Side-chain swaps in a nanobody against an acyl carrier protein

The target is an acyl carrier protein from a Puniceicoccaceae bacterium: MMTLEKFIDNFESTVDGIEPGSLSGQDVFRSLKQWDSLAVLMFIDMVDAEYDVRLSSREMKDAETLGELHALIVSKQQAG

The starting nanobody, numbered sequentially rather than by an antibody scheme, is: QVQLQESGGGLVQPGGSLRLSCAASGRTENILALSWFRQAPGKEREFVATALLRGGSTFYADSVQGRFTVSRDNAKNTVYLQMNSLKPEDTAVYYCAISALLGPRSLEIYWGQGTQVTVSS

Modelled complex:
Amino acid sequence: MMTLEKFIDNFESTVDGIEPGSLSGQDVFRSLKQWDSLAVLMFIDMVDAEYDVRLSSREMKDAETLGELHALIVSKQQAG
Amino acid sequence: QVQLQESGGGLVQPGGSLRLSCAASGRTENILALSWFRQAPGKEREFVATALLRGGSTFYADSVQGRFTVSRDNAKNTVYLQMNSLKPEDTAVYYCAISALLGPRSLEIYWGQGTQVTVSS
């Protein structure tokens, strides 16, 4: 079971330039300065590696906040 | 704490429709996502659908895509699952689930007790 805290830790470690511990489940990830095309690719790869979920950029449009992104990923793990 | 109560289950013929409801009470202010799961006898619980609060988008298991629609009525703290074109393989106990933030990086998942859906010719 992957907690929201661990997911956000992984997000912070994956997206270059994010200060560890700075984000919350309420943060809108697309509003982050660091959320560019490279960040998207790195994030998708991390989700595949850590959660065994393949996200598309279209699916990420279904989520606004980090909490929702985590909920989407967990839902896809269970949809499998 | 959040309490969930499912309703709307029942017996229906193949091709029929049902609408499930999930009423939430208690502390509902930090809900992230509203989901439906189901469990048939002798099988593992499987994901059915999720509605995301902020983005407003929905996501469905492949087995129900195009037939089921999830929605939420915020005024009533109620989540719905509209199930159309029902098939015998949709027979299961259906559970609603809510993911809610308890802190900046912490969440809790709340589960209902389930409602039986039986699709039988």

All structures and binding outcomes here are predictions, with no experiment behind them.

The G55K mutant is predicted to bind more tightly than the starting design. In CDR2, G55 offers only a backbone hydrogen bond to the target's E68, whereas lysine lies against the target's D62 and E64 and forms a salt bridge with E64. A positive charge on this acidic patch plausibly outweighs the loss of that bond and of some contacts from the binder's R54. This mutant becomes the incumbent.

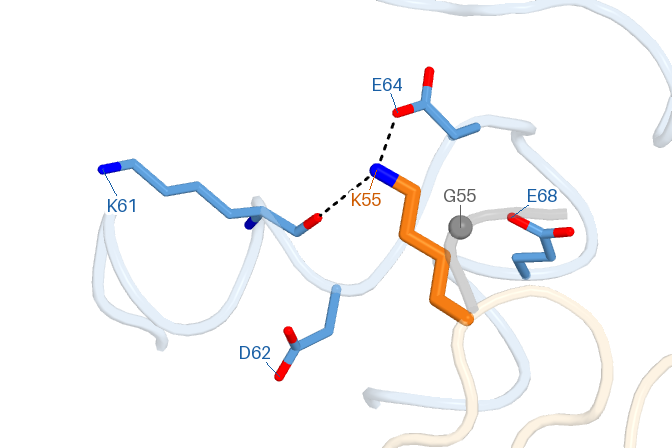
G55K beside target residues D62, E64 and E68, with the old side chain gray, the new one orange and the target blue. In every panel, a dashed line is a polar contact in that particular model; the text follows the consensus of the predictions, so the two can differ.

F59L+S106R on the target: a probable large impairment. No reliable pose emerges. In the incumbent, F59 of CDR2 rests on the target's helical L72 and S75, while S106 of CDR3 only grazes the target's L4. Either the missing ring or the bulky new arginine could be responsible.

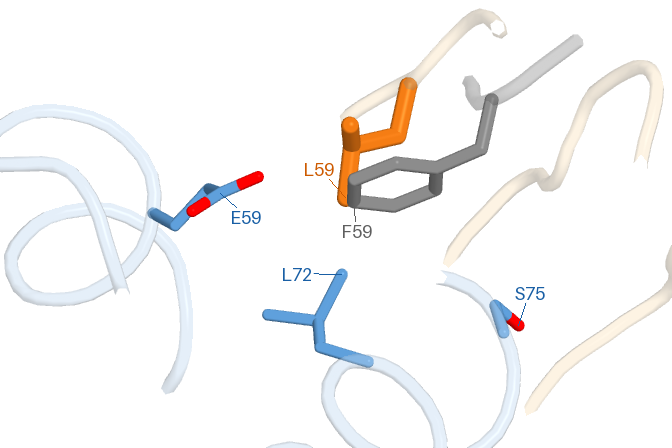
F59L with target residues E59, L72 and S75.

Introduced into the binder, T50N+R105N gives a predicted affinity that is severely compromised, with no dependable placement on the target. T50 of CDR2 normally touches the target's S75. R105 of CDR3 does much more: it forms salt bridges with the target's D9 and E12, lies along E5 and I8, and hydrogen-bonds to the backbones of E5 and L23. Asparagine lacks that reach and charge, making R105N the likelier cause, though it is not isolated.

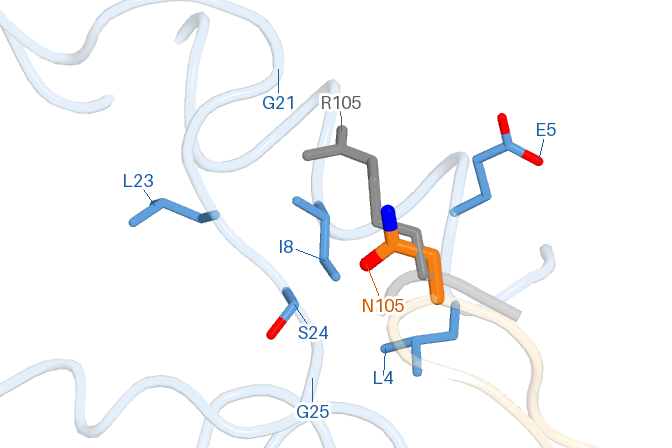
R105N with target residues including E5, I8 and L23.

With R105Q+L107Y, modelled binding goes down sharply, and the pose is again uncertain. Glutamine is longer than asparagine but still cannot form salt bridges with the target's D9 and E12. The other swap enlarges a CDR3 leucine that sits on the target's L4, so the two effects cannot be separated.

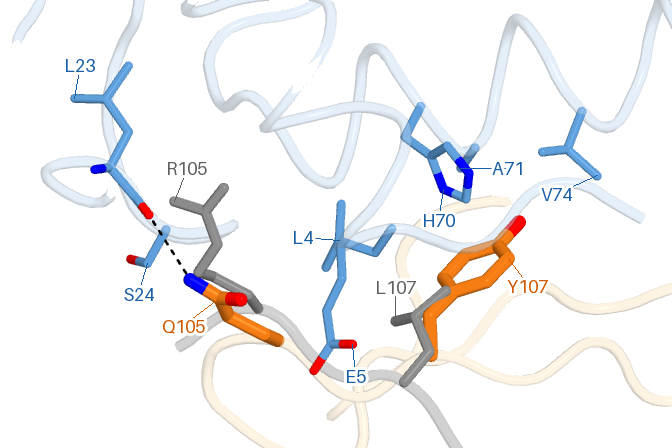
R105Q+L107Y with target residues including L4, E5, L23 and H70.

The K55G+G103S mutant is expected to bind less tightly than the incumbent. Returning to glycine removes the salt bridge to the target's E64 and leaves only a faint touch on D62. CDR3 position 103 has no stable target contact as either residue, although the binder's R105 loses its packing against the target's E5. The result agrees with the earlier benefit of lysine, without clearing the serine.

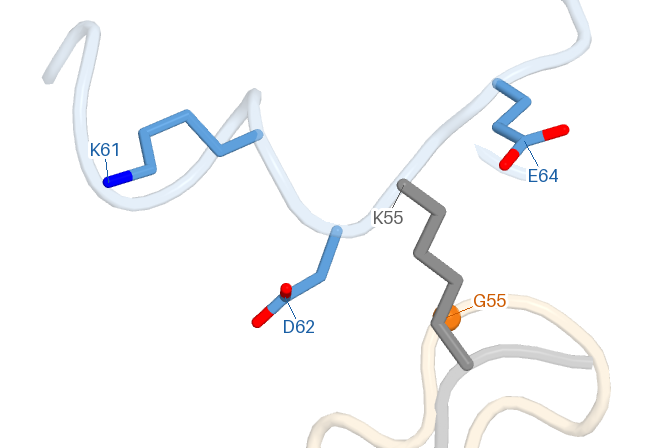
K55G with target residues K61, D62 and E64.

L52D on the target: a probable severe impairment, with no trustworthy pose. L52 of CDR2 covers the target's helical A71 and L72. Aspartate would put a negative charge on this nonpolar spot, close to the target's acidic D62 and E68, so lost hydrophobic contact and repulsion may both contribute.

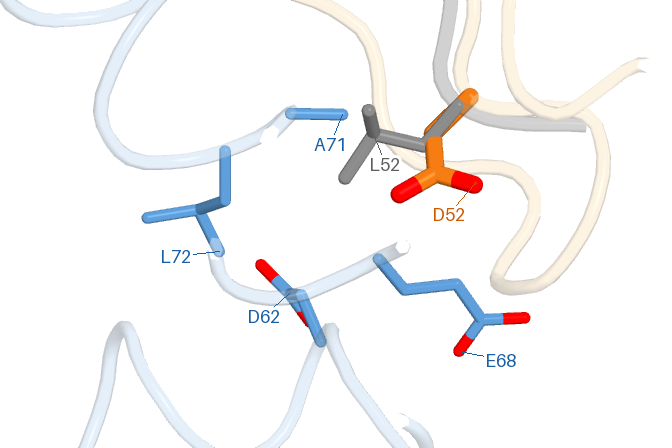
L52D laid onto the incumbent's pose, with target residues D62, E68, A71 and L72.

Introduced alone, F59N lowers the predicted affinity. Asparagine still touches the target's L72 and adds a hydrogen bond to its R58, but contact with S75 goes, and the binder's framework F47 comes off the target's A79. The hydrogen bond apparently does not make up for the ring's broad nonpolar surface.

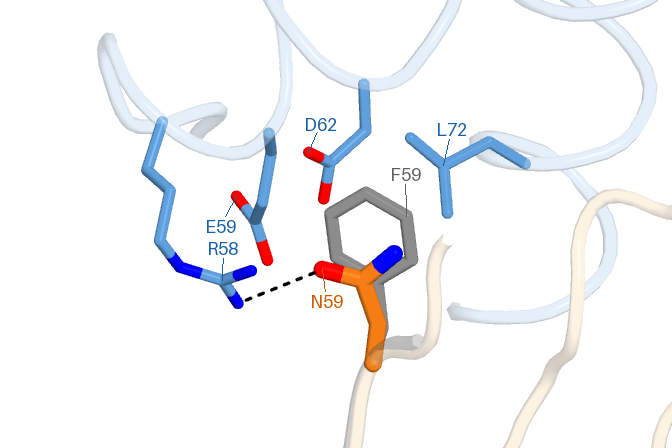
F59N with target residues R58, E59, D62 and L72, the old binder laid onto the new pose.

What happens to computed binding with L32F+P104I is that it falls steeply, leaving no credible pose. L32 of CDR1 sits against the target's G67, where a ring may be too large. P104 of CDR3 makes a backbone-to-backbone hydrogen bond with the target's G25, and isoleucine could disturb the loop shape behind it. Neither explanation is tested separately.

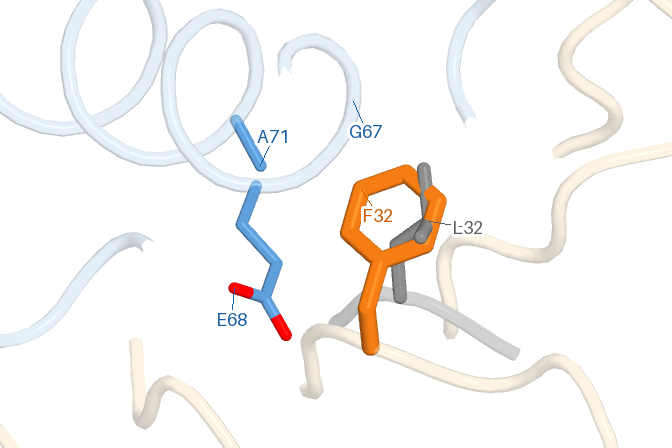
L32F with target residues G67, E68 and A71.

The R54L+S99F mutant is predicted to bind more tightly than the incumbent. In CDR2, leucine trades arginine's salt bridge with the target's E68 for a backbone hydrogen bond to it, while staying against E64. In CDR3, S99 has no lasting contact, but phenylalanine reaches the target's A71 and V74. The binder's L101 and L107 also pick up the target's Q26 and H70, respectively. Covering the nonpolar helix face is a plausible source of the gain, but the credit belongs to the pair, and both swaps are carried forward.

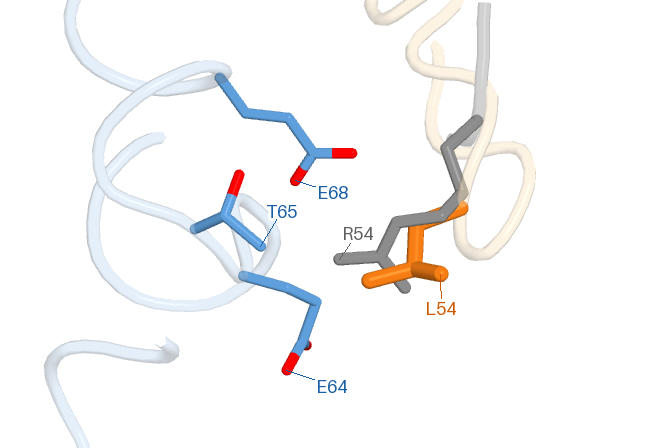
R54L with target residues E64, T65 and E68.

P104N on the target: a probable impairment. Asparagine keeps the backbone bond to the target's G25 and adds contact with S24, yet the binder's L107 slips off the target's L4. Proline's value may lie in holding CDR3 in shape for its neighbors.

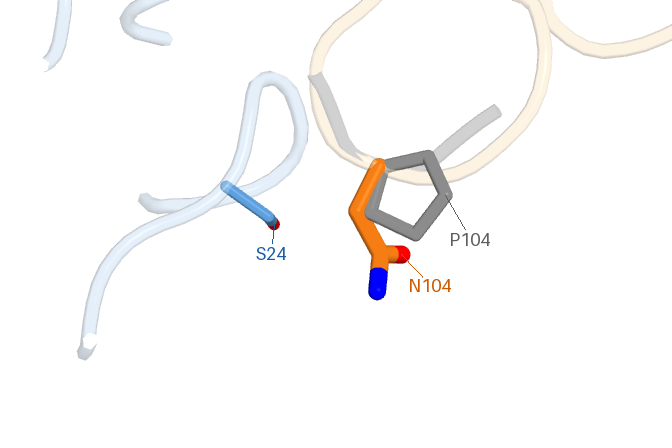
P104N with target residue S24.

Introduced together, L54A+L107Y leaves the predicted affinity about the same. Alanine retains leucine's contact with the target's E64 and backbone bond to E68, suggesting that position 54 needs little side chain. Tyrosine keeps the target's L4 and H70, adds A71 and hydrogen-bonds to H70. Elsewhere, the binder's L53 gains a backbone bond to the target's E68, while L101 loses the target's G25. Neither swap is kept, but tyrosine's fit here points to R105Q as the main trouble in their earlier pairing.

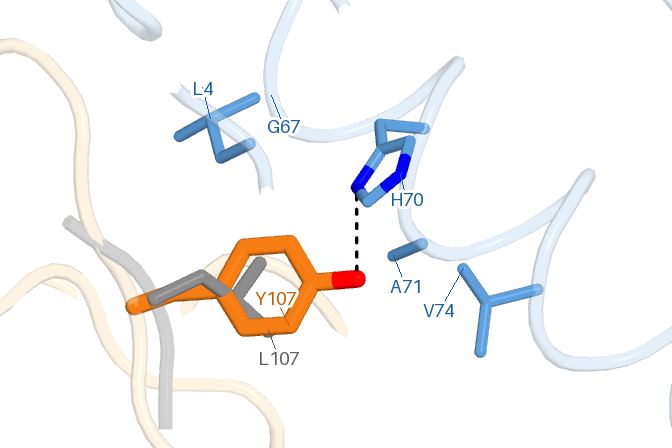
L107Y with target residues L4, G67, H70, A71 and V74.

With R105Y+L107R, expected binding drops a long way, and no convincing pose is found. Tyrosine cannot replace the salt bridges to the target's D9 and E12, and the new arginine puts a charge where leucine lay against the target's L4 and H70. This echoes the other losses of R105, although each comes with a second swap.

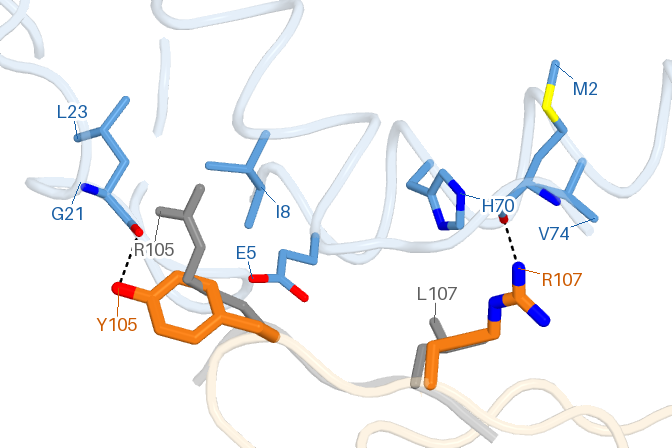
R105Y+L107R with target residues including E5, I8, L23 and H70.

The L53A+L107N mutant is modelled as a tighter binder than the incumbent. L53 of CDR2 only brushes the target's E68, whereas A53 makes a backbone hydrogen bond to it. Asparagine stays against the target's L4 and exchanges packing on H70 for a hydrogen bond. Similar bonds appear in L54A+L107Y without a gain, so they do not fully explain the result. This pair joins the incumbent.

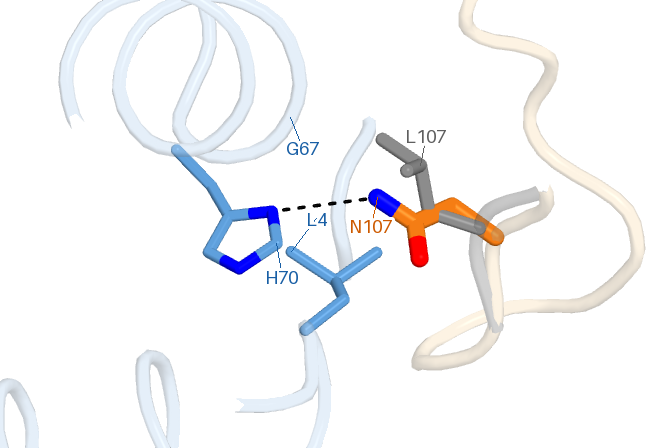
L107N with target residues L4, G67 and H70.

S57Y+N107F on the target: a probable large impairment. In CDR2, tyrosine still touches the target's D62 but loses serine's hydrogen bond to its backbone. Phenylalanine spreads over the target's M1, T3, L4 and H70 but cannot make asparagine's bond to H70. Wider contact seems a poor exchange for the two bonds, though the cost of each swap is unknown.

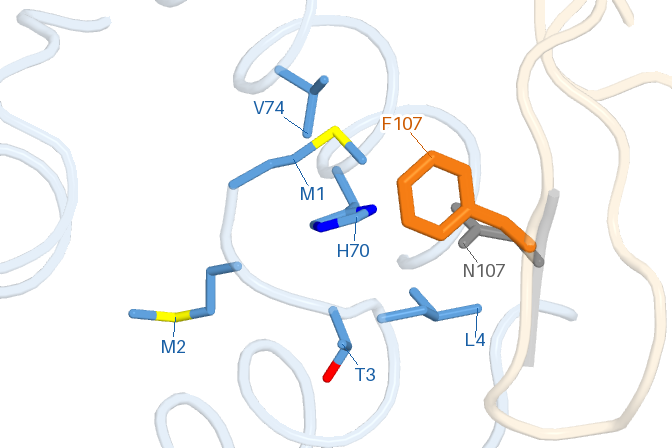
N107F with target residues including M1, T3, L4 and H70.

Introduced into the binder, L34E+I109V gives a predicted affinity that is essentially conserved. Position 34 in CDR1 makes no persistent target contact before or after. In CDR3, valine trades isoleucine's marginal touch on the target's V74 for contact with M1. The binder's S35 gains a hydrogen bond to the target's S75, and F47 reaches the target's K76, without evident benefit. The incumbent stands.

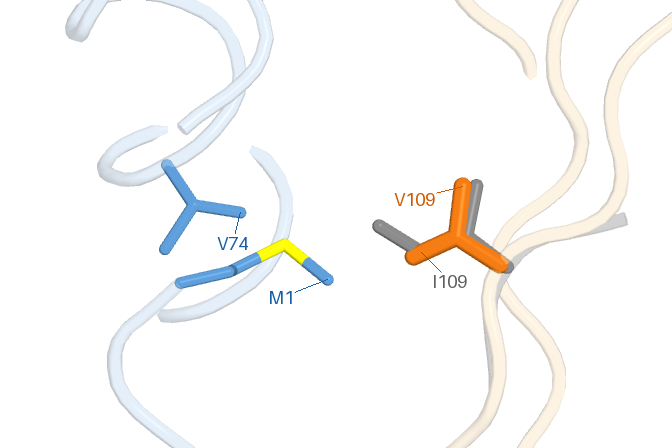
I109V with target residues M1 and V74.

With L34E alone, computed binding stays roughly put. Glutamate again makes no stable target contact, and the same S35 and F47 contacts appear, so they do not require I109V. Both swaps look close to neutral, and neither is kept.

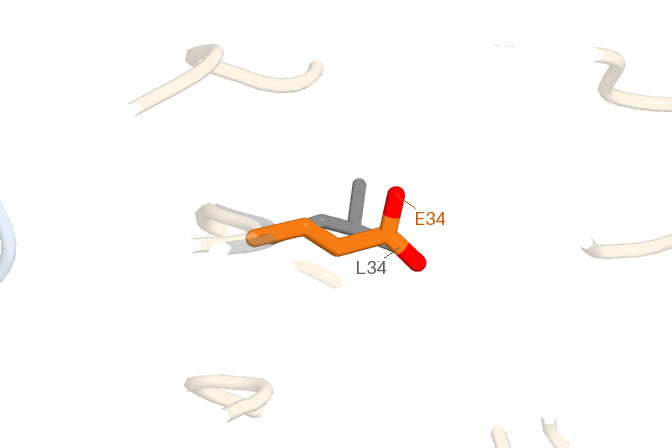
L34E, with no target residue near enough to be drawn.

The best design carries L53A+R54L+G55K+S99F+L107N. It has a confidently modelled interface and is predicted to bind far better than the start: QVQLQESGGGLVQPGGSLRLSCAASGRTENILALSWFRQAPGKEREFVATALALKGSTFYADSVQGRFTVSRDNAKNTVYLQMNSLKPEDTAVYYCAIFALLGPRSNEIYWGQGTQVTVSS

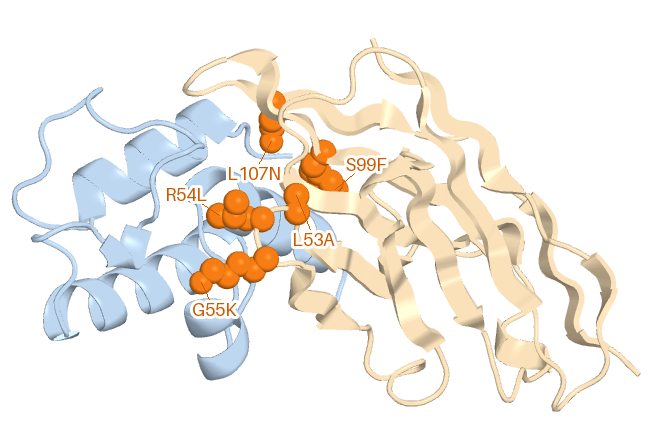
The final complex, with the target pale blue, the binder pale orange and side chains that differ from the start as orange spheres.

The predictions favor a binder with positive charge at two acidic sites: R105 for the target's D9 and E12, and K55 for its E64. Between them, they favor nonpolar cover for the helix bearing the target's G67, A71, L72 and V74, supplied by the binder's L32, L52, F59 and F99, with framework F37 and F47 against the target's S75. Around that core, they favor P104 at the target's G25, a small hydrogen-bonding S57 at its D62, and N107 at its H70, while binder positions 53 and 54 reach the target's E68 through their backbones.

The clearest things to avoid, each predicted from a single swap, are aspartate at binder position 52 and asparagine in place of F59 or P104. Replacing R105 and putting rings at 32 or 57 also look risky, though that evidence comes from pairs. Extra contacts alone do not reliably improve predicted binding, particularly when they cost a well-placed hydrogen bond or may loosen CDR3.